The target is a polymerase beta nucleotidyltransferase domain-containing protein from Collinsella, possibly just one domain of it: MSDKVDAILKKSIDDVARDVPGYRSVLTRREAIAVARRVLALFPVTAAALFGSFARGEQTDKSDLDFLISFSPSARAGDVEDVRVALEYATGRGVDVVSTLDGQSRQFRDSATRDGVKILG

The starting binder is a nanobody: QVQLQESGGGLVQAGGSLRLSCAASGTISRILSMGWYRQAPGKEREFVATITIGGRTRYADSVKGRFTISRDNAKNTVYLQMNSLKPEDTAVYYCAVLVLNGIITRYWGQGTQVTVSS

Modelled complex:
Amino acid sequence: MSDKVDAILKKSIDDVARDVPGYRSVLTRREAIAVARRVLALFPVTAAALFGSFARGEQTDKSDLDFLISFSPSARAGDVEDVRVALEYATGRGVDVVSTLDGQSRQFRDSATRDGVKILG
Amino acid sequence: QVQLQESGGGLVQAGGSLRLSCAASGTISRILSMGWYRQAPGKEREFVATITIGGRTRYADSVKGRFTISRDNAKNTVYLQMNSLKPEDTAVYYCAVLVLNGIITRYWGQGTQVTVSS
């Protein structure tokens, strides 16, 4: 797992360095969690979970990643968007970050709670 | 070091339009994203819009449909077209740029005032 995660990160970083348009790598749920854990360690994040198709094991090569992320009180304006961007470049996938379940639909809240797979916290 | 220069703010009547610009200069290996935040008096700075290097955009719900973010990669410049302006859009608007120079760092502009009169 560690060697595979390193390879994913290296390719994504190389693609950014060469100004290559974003690509969608083939990722398993386990790989996505491992990559995300490494990225989120760089931010003031206290808890994180994966949800959506990746959490259910139903992902395709076109699936986006969905994260529910809790930030520490020391978080600053822009941290949410910075995390989203960093995760997109690290995984080569579109990424959605939700920092609160407040304001989300009931169906969304139920799905996140039911399907969530812990990354941190 | 990265420097950000915002421009395009000012006073405008409700229903009017403004276009903000932010140019990034300095030691830049790669810009990952550019965006706009705003801060009204007595409030916390809030997200407005962002555009990634790949062109993916995201907007705050309060501005969706009225504001359009775009970029000119050749000039390292981001724009915010603000249409159908409302008094509640009154704020200092800050450019924010996420840069990869060996590490990932976020830079802020000094801010440009937007005032929307009724």
């Amino acid at each position: 797992m560690s060697d595979k995660v390193d390879a994913i990160l290296k390719k994504s970083i190389d693609d950014v360095a060469r100004d290559v348009p974003g690509y969608r790598s083939v990722l398993t749920r386990r790989e996505a969690i491992a990559v995300a854990r490494r990225v989120l360690a760089l931010f003031p994040v206290t808890a994180a979970a994966l949800f959506g198709s990746f959490a259910r094991g139903e992902q395709t090569d076109k699936s986006d990643l969905d994260f529910l992320i809790s930030f520490s009180p020391s978080a600053r304006a822009g941290d949410v968007e910075d995390v989203r961007v960093a995760l997109e470049y690290a995984t080569g996938r579109g990424v959605d970050v939700v920092s609160t379940l407040d304001g989300q639909s009931r169906q969304f809240r139920d799905s996140a709670t039911r399907d969530g797979v812990k990354i941190l916290g | 070091q990265v420097q950000l220069q915002e421009s395009g703010g000012g006073l405008v009547q409700a229903g009017g339009s403004l276009r903000l610009s932010c140019a990034a200069s300095g030691t830049i290996s790669r810009i990952l994203s550019m965006g706009w935040y705003r801060q009204a008096p007595g409030k916390e700075r809030e997200f407005v819009a962002t555009i990634t290097i790949g062109g993916r955009t995201r907007y705050a719900d309060s501005v969706k449909g009225r504001f359009t973010i775009s970029r000119d990669n050749a000039k390292n410049t981001v724009y915010l077209q603000m249409n159908s302006l409302k008094p509640e859009d009154t704020a200092v608007y800050y450019c924010a740029v996420l840069v990869l120079n060996g590490i990932i760092t976020r830079y802020w502009g000094q801010g440009t005032q937007v005032t929307v009169s009724s």

Residues are numbered sequentially along each chain, not by an antibody scheme. Every structure and binding outcome here is a computed prediction, and none comes from an assay.

The site centers on a target helix carrying acidic E81, D82 and E88 alongside hydrophobic V85 and Y89. Binder R58, R106 and R56 form salt bridges with those acids, respectively. Binder S33 and L98 rest on target V85, and binder L32 and I53 on target Y89. The nanobody's framework meets the preceding target loop at A77 and G78, while binder R30 reaches to target D19. Each design makes one or two swaps in the current lead, the best binder so far.

The first design combines L100F and R106F in CDR3. L100 only grazes target V16, whereas R106 forms a salt bridge with target D82 and a hydrogen bond to the backbone of target G78. In a word, the prediction is worse, and by a wide margin. No reliable pose emerges. Phenylalanine can replace neither of the arginine's polar interactions, a plausible cause, though either swap could contribute.

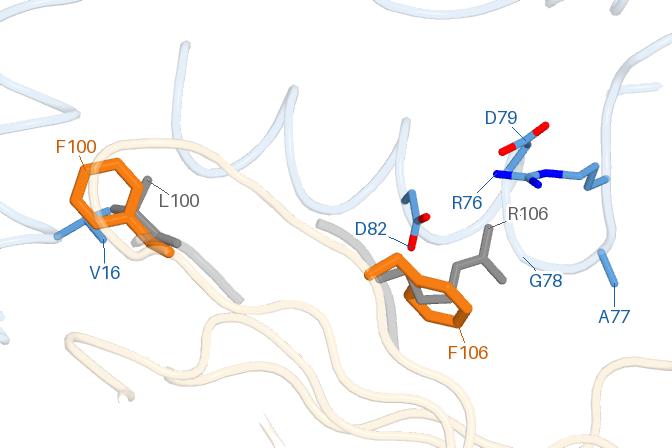
R106F and L100F are laid onto the earlier pose near target V16, G78 and D82, with old side chains gray, new ones orange and target residues blue. Each close-up shows one of several predicted models, with close polar atoms joined by dashes; the discussion ignores those that don't recur across predictions.

I103D puts an acid in place of a CDR3 isoleucine that has no stable contact with the target. This swap strongly favors predicted binding, and the design becomes the current lead. D103 finds no lasting partner either, but binder R30 now lies against target Y89 and hydrogen-bonds to it, and binder L100 meets target D14. The benefit seems indirect: aspartate may prefer to face water, settling the loop differently.

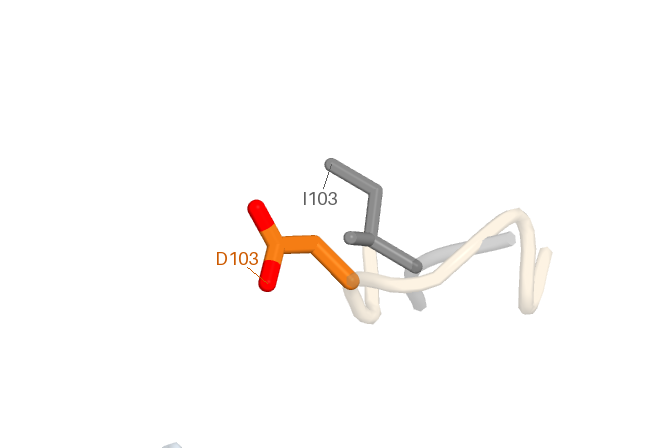
I103D is shown with no target residue close enough to draw.

Next come R30L in CDR1 and G102D in CDR3. In the current lead, R30 pairs with target D14 as well as touching target Y89, while G102 has no steady partner. The pair is expected to come out ahead, and both swaps are carried forward. L30 keeps the packing against target Y89 without the polar bonds, and D102 makes no stable contact. Leucine suits an aromatic neighbor, but the gain cannot be assigned to either swap alone.

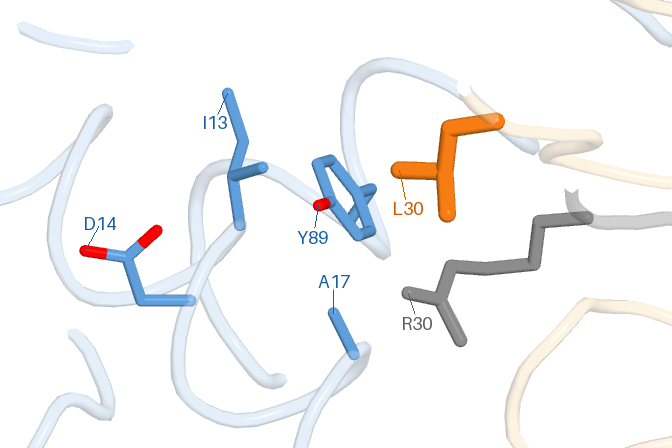
R30L is shown with target I13, D14, A17 and Y89.

S33I and L100V alter a CDR1 serine resting on target V85 and a CDR3 leucine that now lies against target I13. The short verdict from the model is much worse. The binder can no longer be placed with confidence. Isoleucine may be too bulky for the serine's space against the helix, and valine may fall short of the leucine's contact.

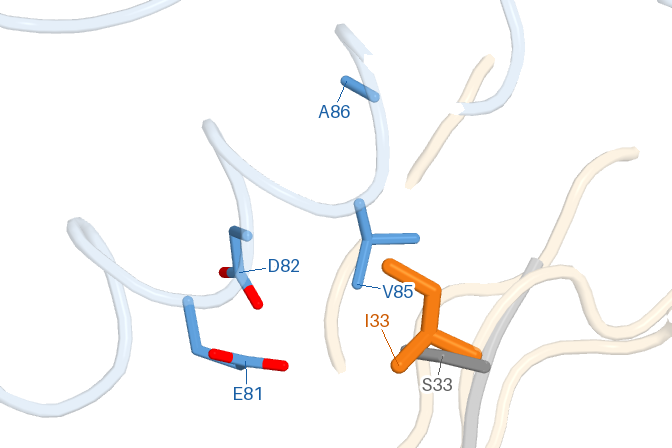
S33I is laid onto the earlier pose beside target E81, D82, V85 and A86.

L32K and L98M replace two leucines, the first touching target Y89 and the second target D82 and V85. Together they disfavor binding in the prediction. K32 stays on target Y89 and adds a salt bridge to target D14, and M98 keeps the leucine's partners. But the pose shifts: binder L30 and I53 leave target Y89 as binder L100 arrives there. A new salt bridge apparently need not pay for rearranged packing.

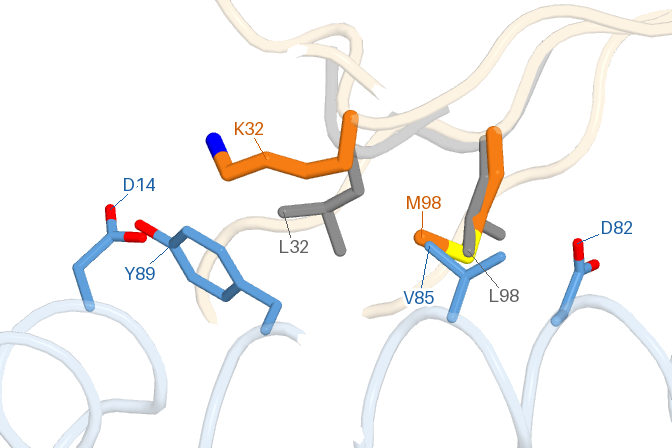
L32K and L98M appear with target D14, D82, V85 and Y89.

I53T and R106S introduce small hydroxyl side chains. I53, in CDR2, leans on target Y89, while R106 covers target G78 and pairs with target D82. By calculation, this design should fall behind the current lead. T53 has no steady contact, and S106 only brushes target D82. Losing hydrophobic packing and losing a charge pair could each account for the drop.

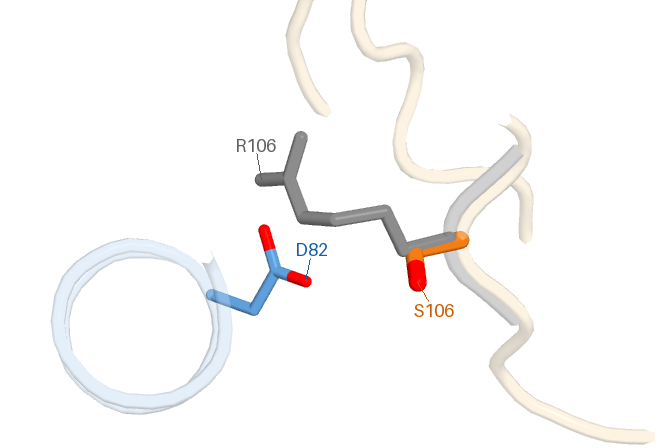
R106S is shown by target D82, with the old binder laid onto the new pose.

L98M returns with I104F, also in CDR3. L98 sits on target D82 and V85, and I104 on target F43. Summed up in a word, the computed result is worse. M98 retains both contacts, and F104 spreads across target L42, F43 and A86. The contacts do not explain the decline, although both designs containing L98M fall behind, which casts suspicion on the more flexible methionine.

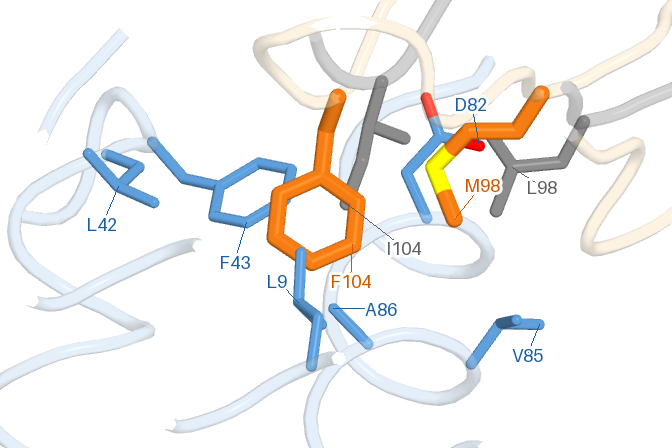
I104F and L98M appear among target L42, F43, D82, V85 and A86.

L32M and R106Y change the leucine on target Y89 and the arginine paired with target D82. These interface swaps are predicted to disfavor binding heavily. There is no trustworthy pose to inspect. Phenylalanine, serine and tyrosine at binder position 106 have all accompanied losses, which suggests that the positive charge matters, though each came with a second swap.

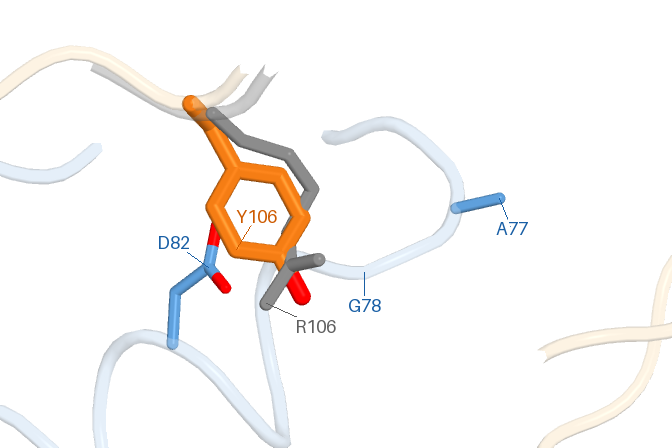
R106Y is laid onto the earlier pose near target A77, G78 and D82.

I104L exchanges the isoleucine on target F43 for its isomer. It is expected to finish about level with the current lead, which stays in place. L104 touches the same phenylalanine, so this hydrophobic contact seems to tolerate either branching pattern.

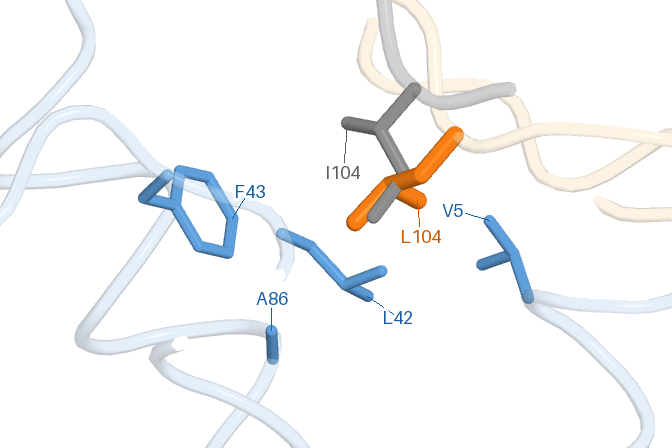
I104L is shown with target V5, L42, F43 and A86.

T57I in CDR2 comes with D102G, which restores the original glycine. Neither outgoing residue has a regular target partner. The one-word forecast is worse. I57 makes no stable contact, G102 skims target D3, V5 and D6, and binder R45 leaves target A77. These small changes offer no clear explanation, though the result would fit an indirect role for D102 in shaping CDR3.

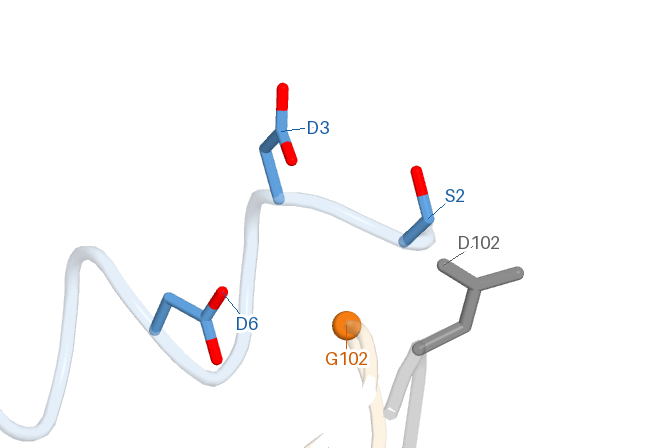
D102G is shown near target S2, D3 and D6.

R58Y replaces a CDR2 arginine that forms a salt bridge with target E81 while lying against the similarly charged target R84. The swap sharply disfavors modelled binding. No dependable pose is found. Because this is a single swap, it speaks directly to the value of R58: attraction to target E81 probably outweighs any repulsion from the neighboring arginine, and neutral tyrosine cannot supply it.

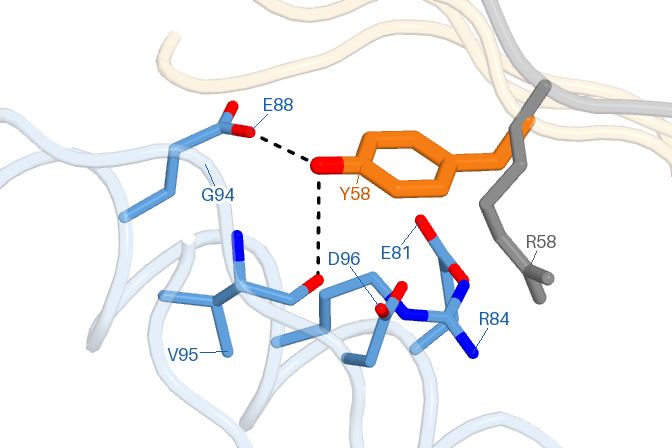
R58Y appears with target E81, R84, E88 and G94.

L30V shortens a CDR1 side chain that touches target Y89. The prediction puts it roughly even with the current lead, and leucine is retained. V30 has no persistent contact, which suggests that this particular touch on the tyrosine contributes little.

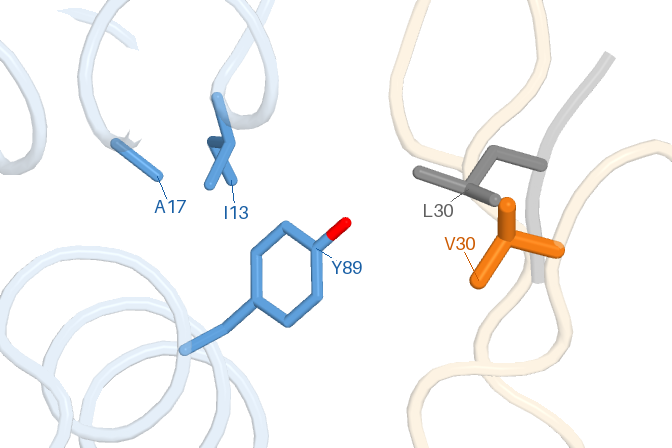
L30V is shown with target I13, A17 and Y89.

G54D adds an acidic side chain to a CDR2 glycine with no steady target contact. Put briefly, the computed outcome is far worse. D54 gains no partner, and its binder neighbor I53 comes off target Y89. Glycine allows backbone shapes that other residues resist, so the loop may need it to position I53. Extra negative charge near an acidic site could also hurt.

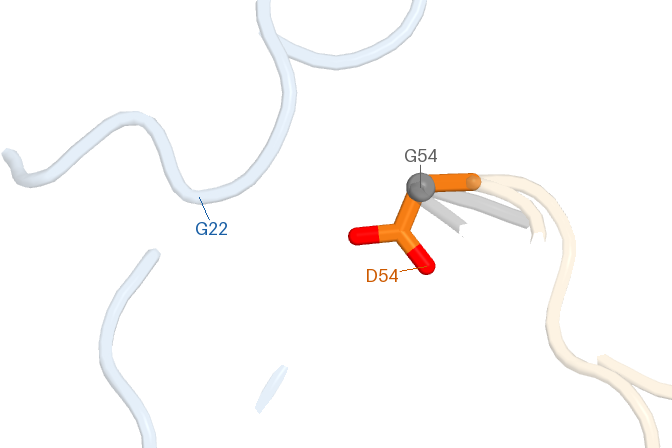
G54D is shown with target G22.

T52L and L98Y enlarge two side chains facing the helix. T52, in CDR2, lightly touches target R84, V85 and E88, and L98 rests on target D82 and V85. The combination weighs heavily against predicted binding. The binder adopts a different pose, in which neither new residue holds a stable contact. One or both may be too large for the original fit.

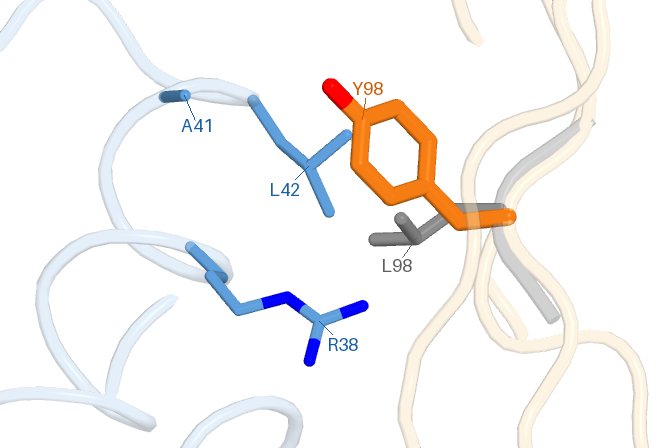
L98Y is shown near target R38, A41 and L42, with the old binder laid onto the new pose.

L98H and L100V change the CDR3 leucine on target D82 and V85 and the one on target I13. This design is expected to trail the current lead. H98 hydrogen-bonds to target D82 and contacts target E81 and V85, while V100 has no steady partner. The pose shifts, creating some contacts but taking binder F47 off target E81 and binder S33 off target V85. The polar gains may not repay the disturbed packing, though the swaps cannot be judged separately.

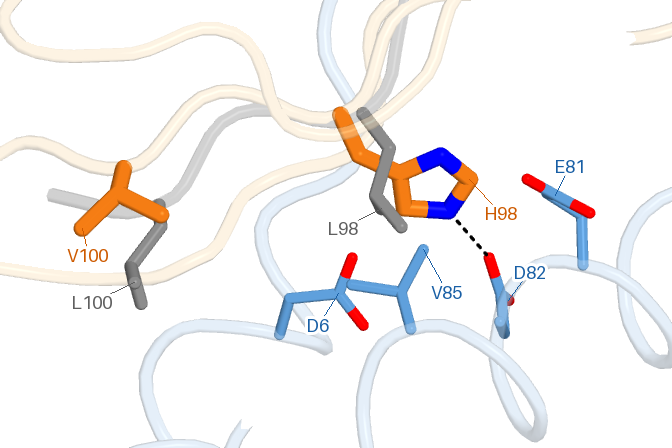
L98H and L100V appear with target D6, E81, D82 and V85, with the old binder laid onto the new pose.

L30W puts a large aromatic group where leucine meets target Y89. If the prediction gets one word, it is worse. W30 makes no lasting contact, although binder I104 picks up target L9. Valine gave up the tyrosine contact without evident cost, so tryptophan's bulk is the likelier problem.

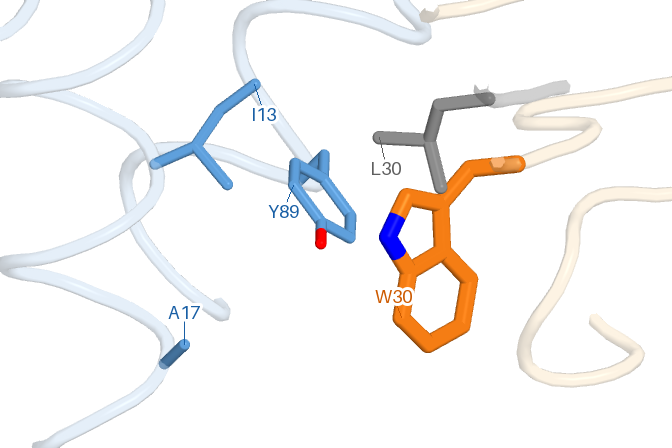
L30W is shown with target I13, A17 and Y89.

L32I moves the branch point of another CDR1 leucine on target Y89. This swap is computed to disfavor binding. I32 touches both target V85 and Y89, but binder L98 loses its hold on that valine. Branching nearer the backbone may let position 32 intrude on its neighbor's packing.

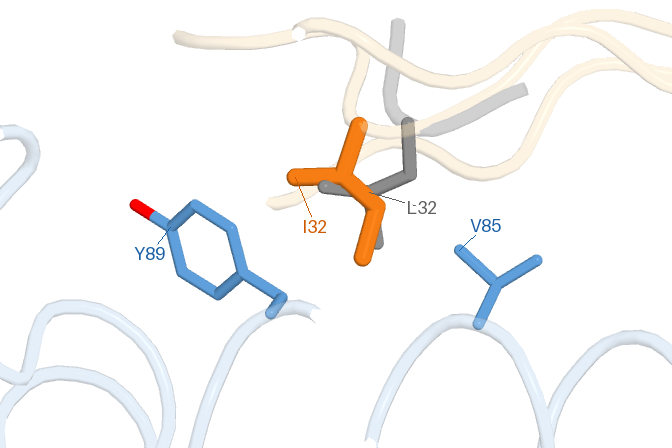
L32I is shown beside target V85 and Y89.

S33G and I104L remove the serine side chain on target V85 and reshape the residue on target F43. The pair should come out ahead in predicted binding, and it becomes the current lead. G33 only grazes target V85, L104 stays on target F43, and binder R45 leaves target A77. Since I104L alone was neutral, the gain probably comes from S33G or from the combination. Glycine may give the helix room to settle against the surrounding residues.

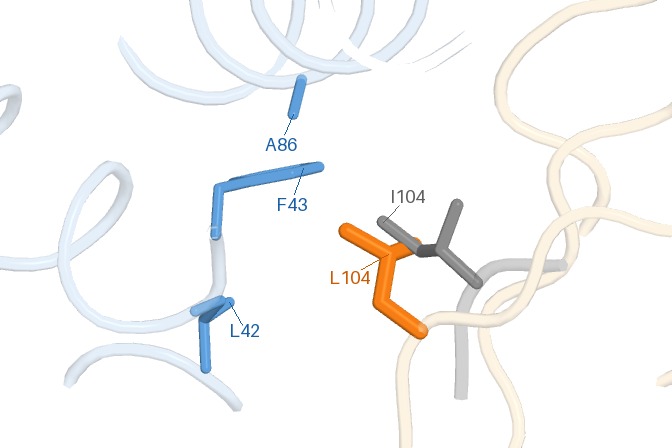
I104L is shown with target L42, F43 and A86.

The best design overall carries R30L, S33G, G102D, I103D and I104L. Its interface is modelled with confidence, and its predicted binding is far better than that of the starting nanobody.

Its sequence is: QVQLQESGGGLVQAGGSLRLSCAASGTISLILGMGWYRQAPGKEREFVATITIGGRTRYADSVKGRFTISRDNAKNTVYLQMNSLKPEDTAVYYCAVLVLNDDLTRYWGQGTQVTVSS

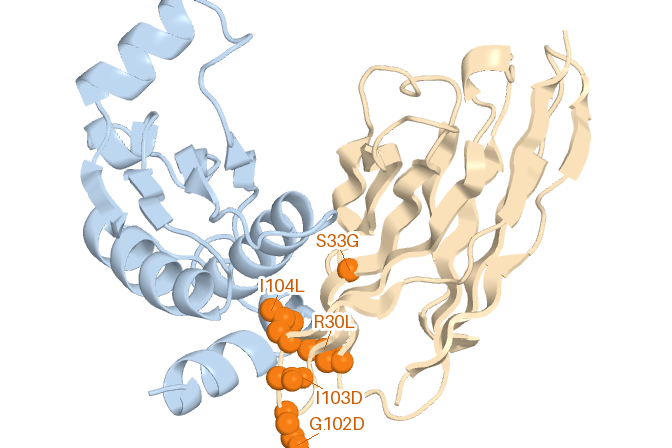
The whole final complex shows the target in pale blue and the binder in pale orange, with side chains that differ from the start as orange spheres.

Against this target, the predictions favor a binder that answers the acidic helix with positive charge. Binder R58 pairs with target E81, binder R106 with target D79 and D82, and binder R56 with target E88. The evidence is most direct for R58. R106 was changed only alongside other residues, and R56 was never varied.

They also favor medium-sized aliphatic side chains over the hydrophobic surface: binder L32 and I53 on target Y89, binder L98 on target V85, and binder L100 on target L9. Binder position 104 accepts leucine or isoleucine against target F43, and binder position 30 accepts leucine or valine. The unchanged framework residues Y37, F47 and W108 meet target G78, E81 and A77, respectively. Around these contacts, the preferred binder has glycine at 54 and probably at 33, and aspartate at 103 and perhaps at 102, although none of these grips the target.

The changes to avoid, on these predictions, are neutral replacements for the salt-bridging arginines and extra bulk at binder positions 30 and 54, and possibly at 33, 52 and 98. Be wary, too, of a swap that adds a contact while displacing the packing already around target V85 and Y89.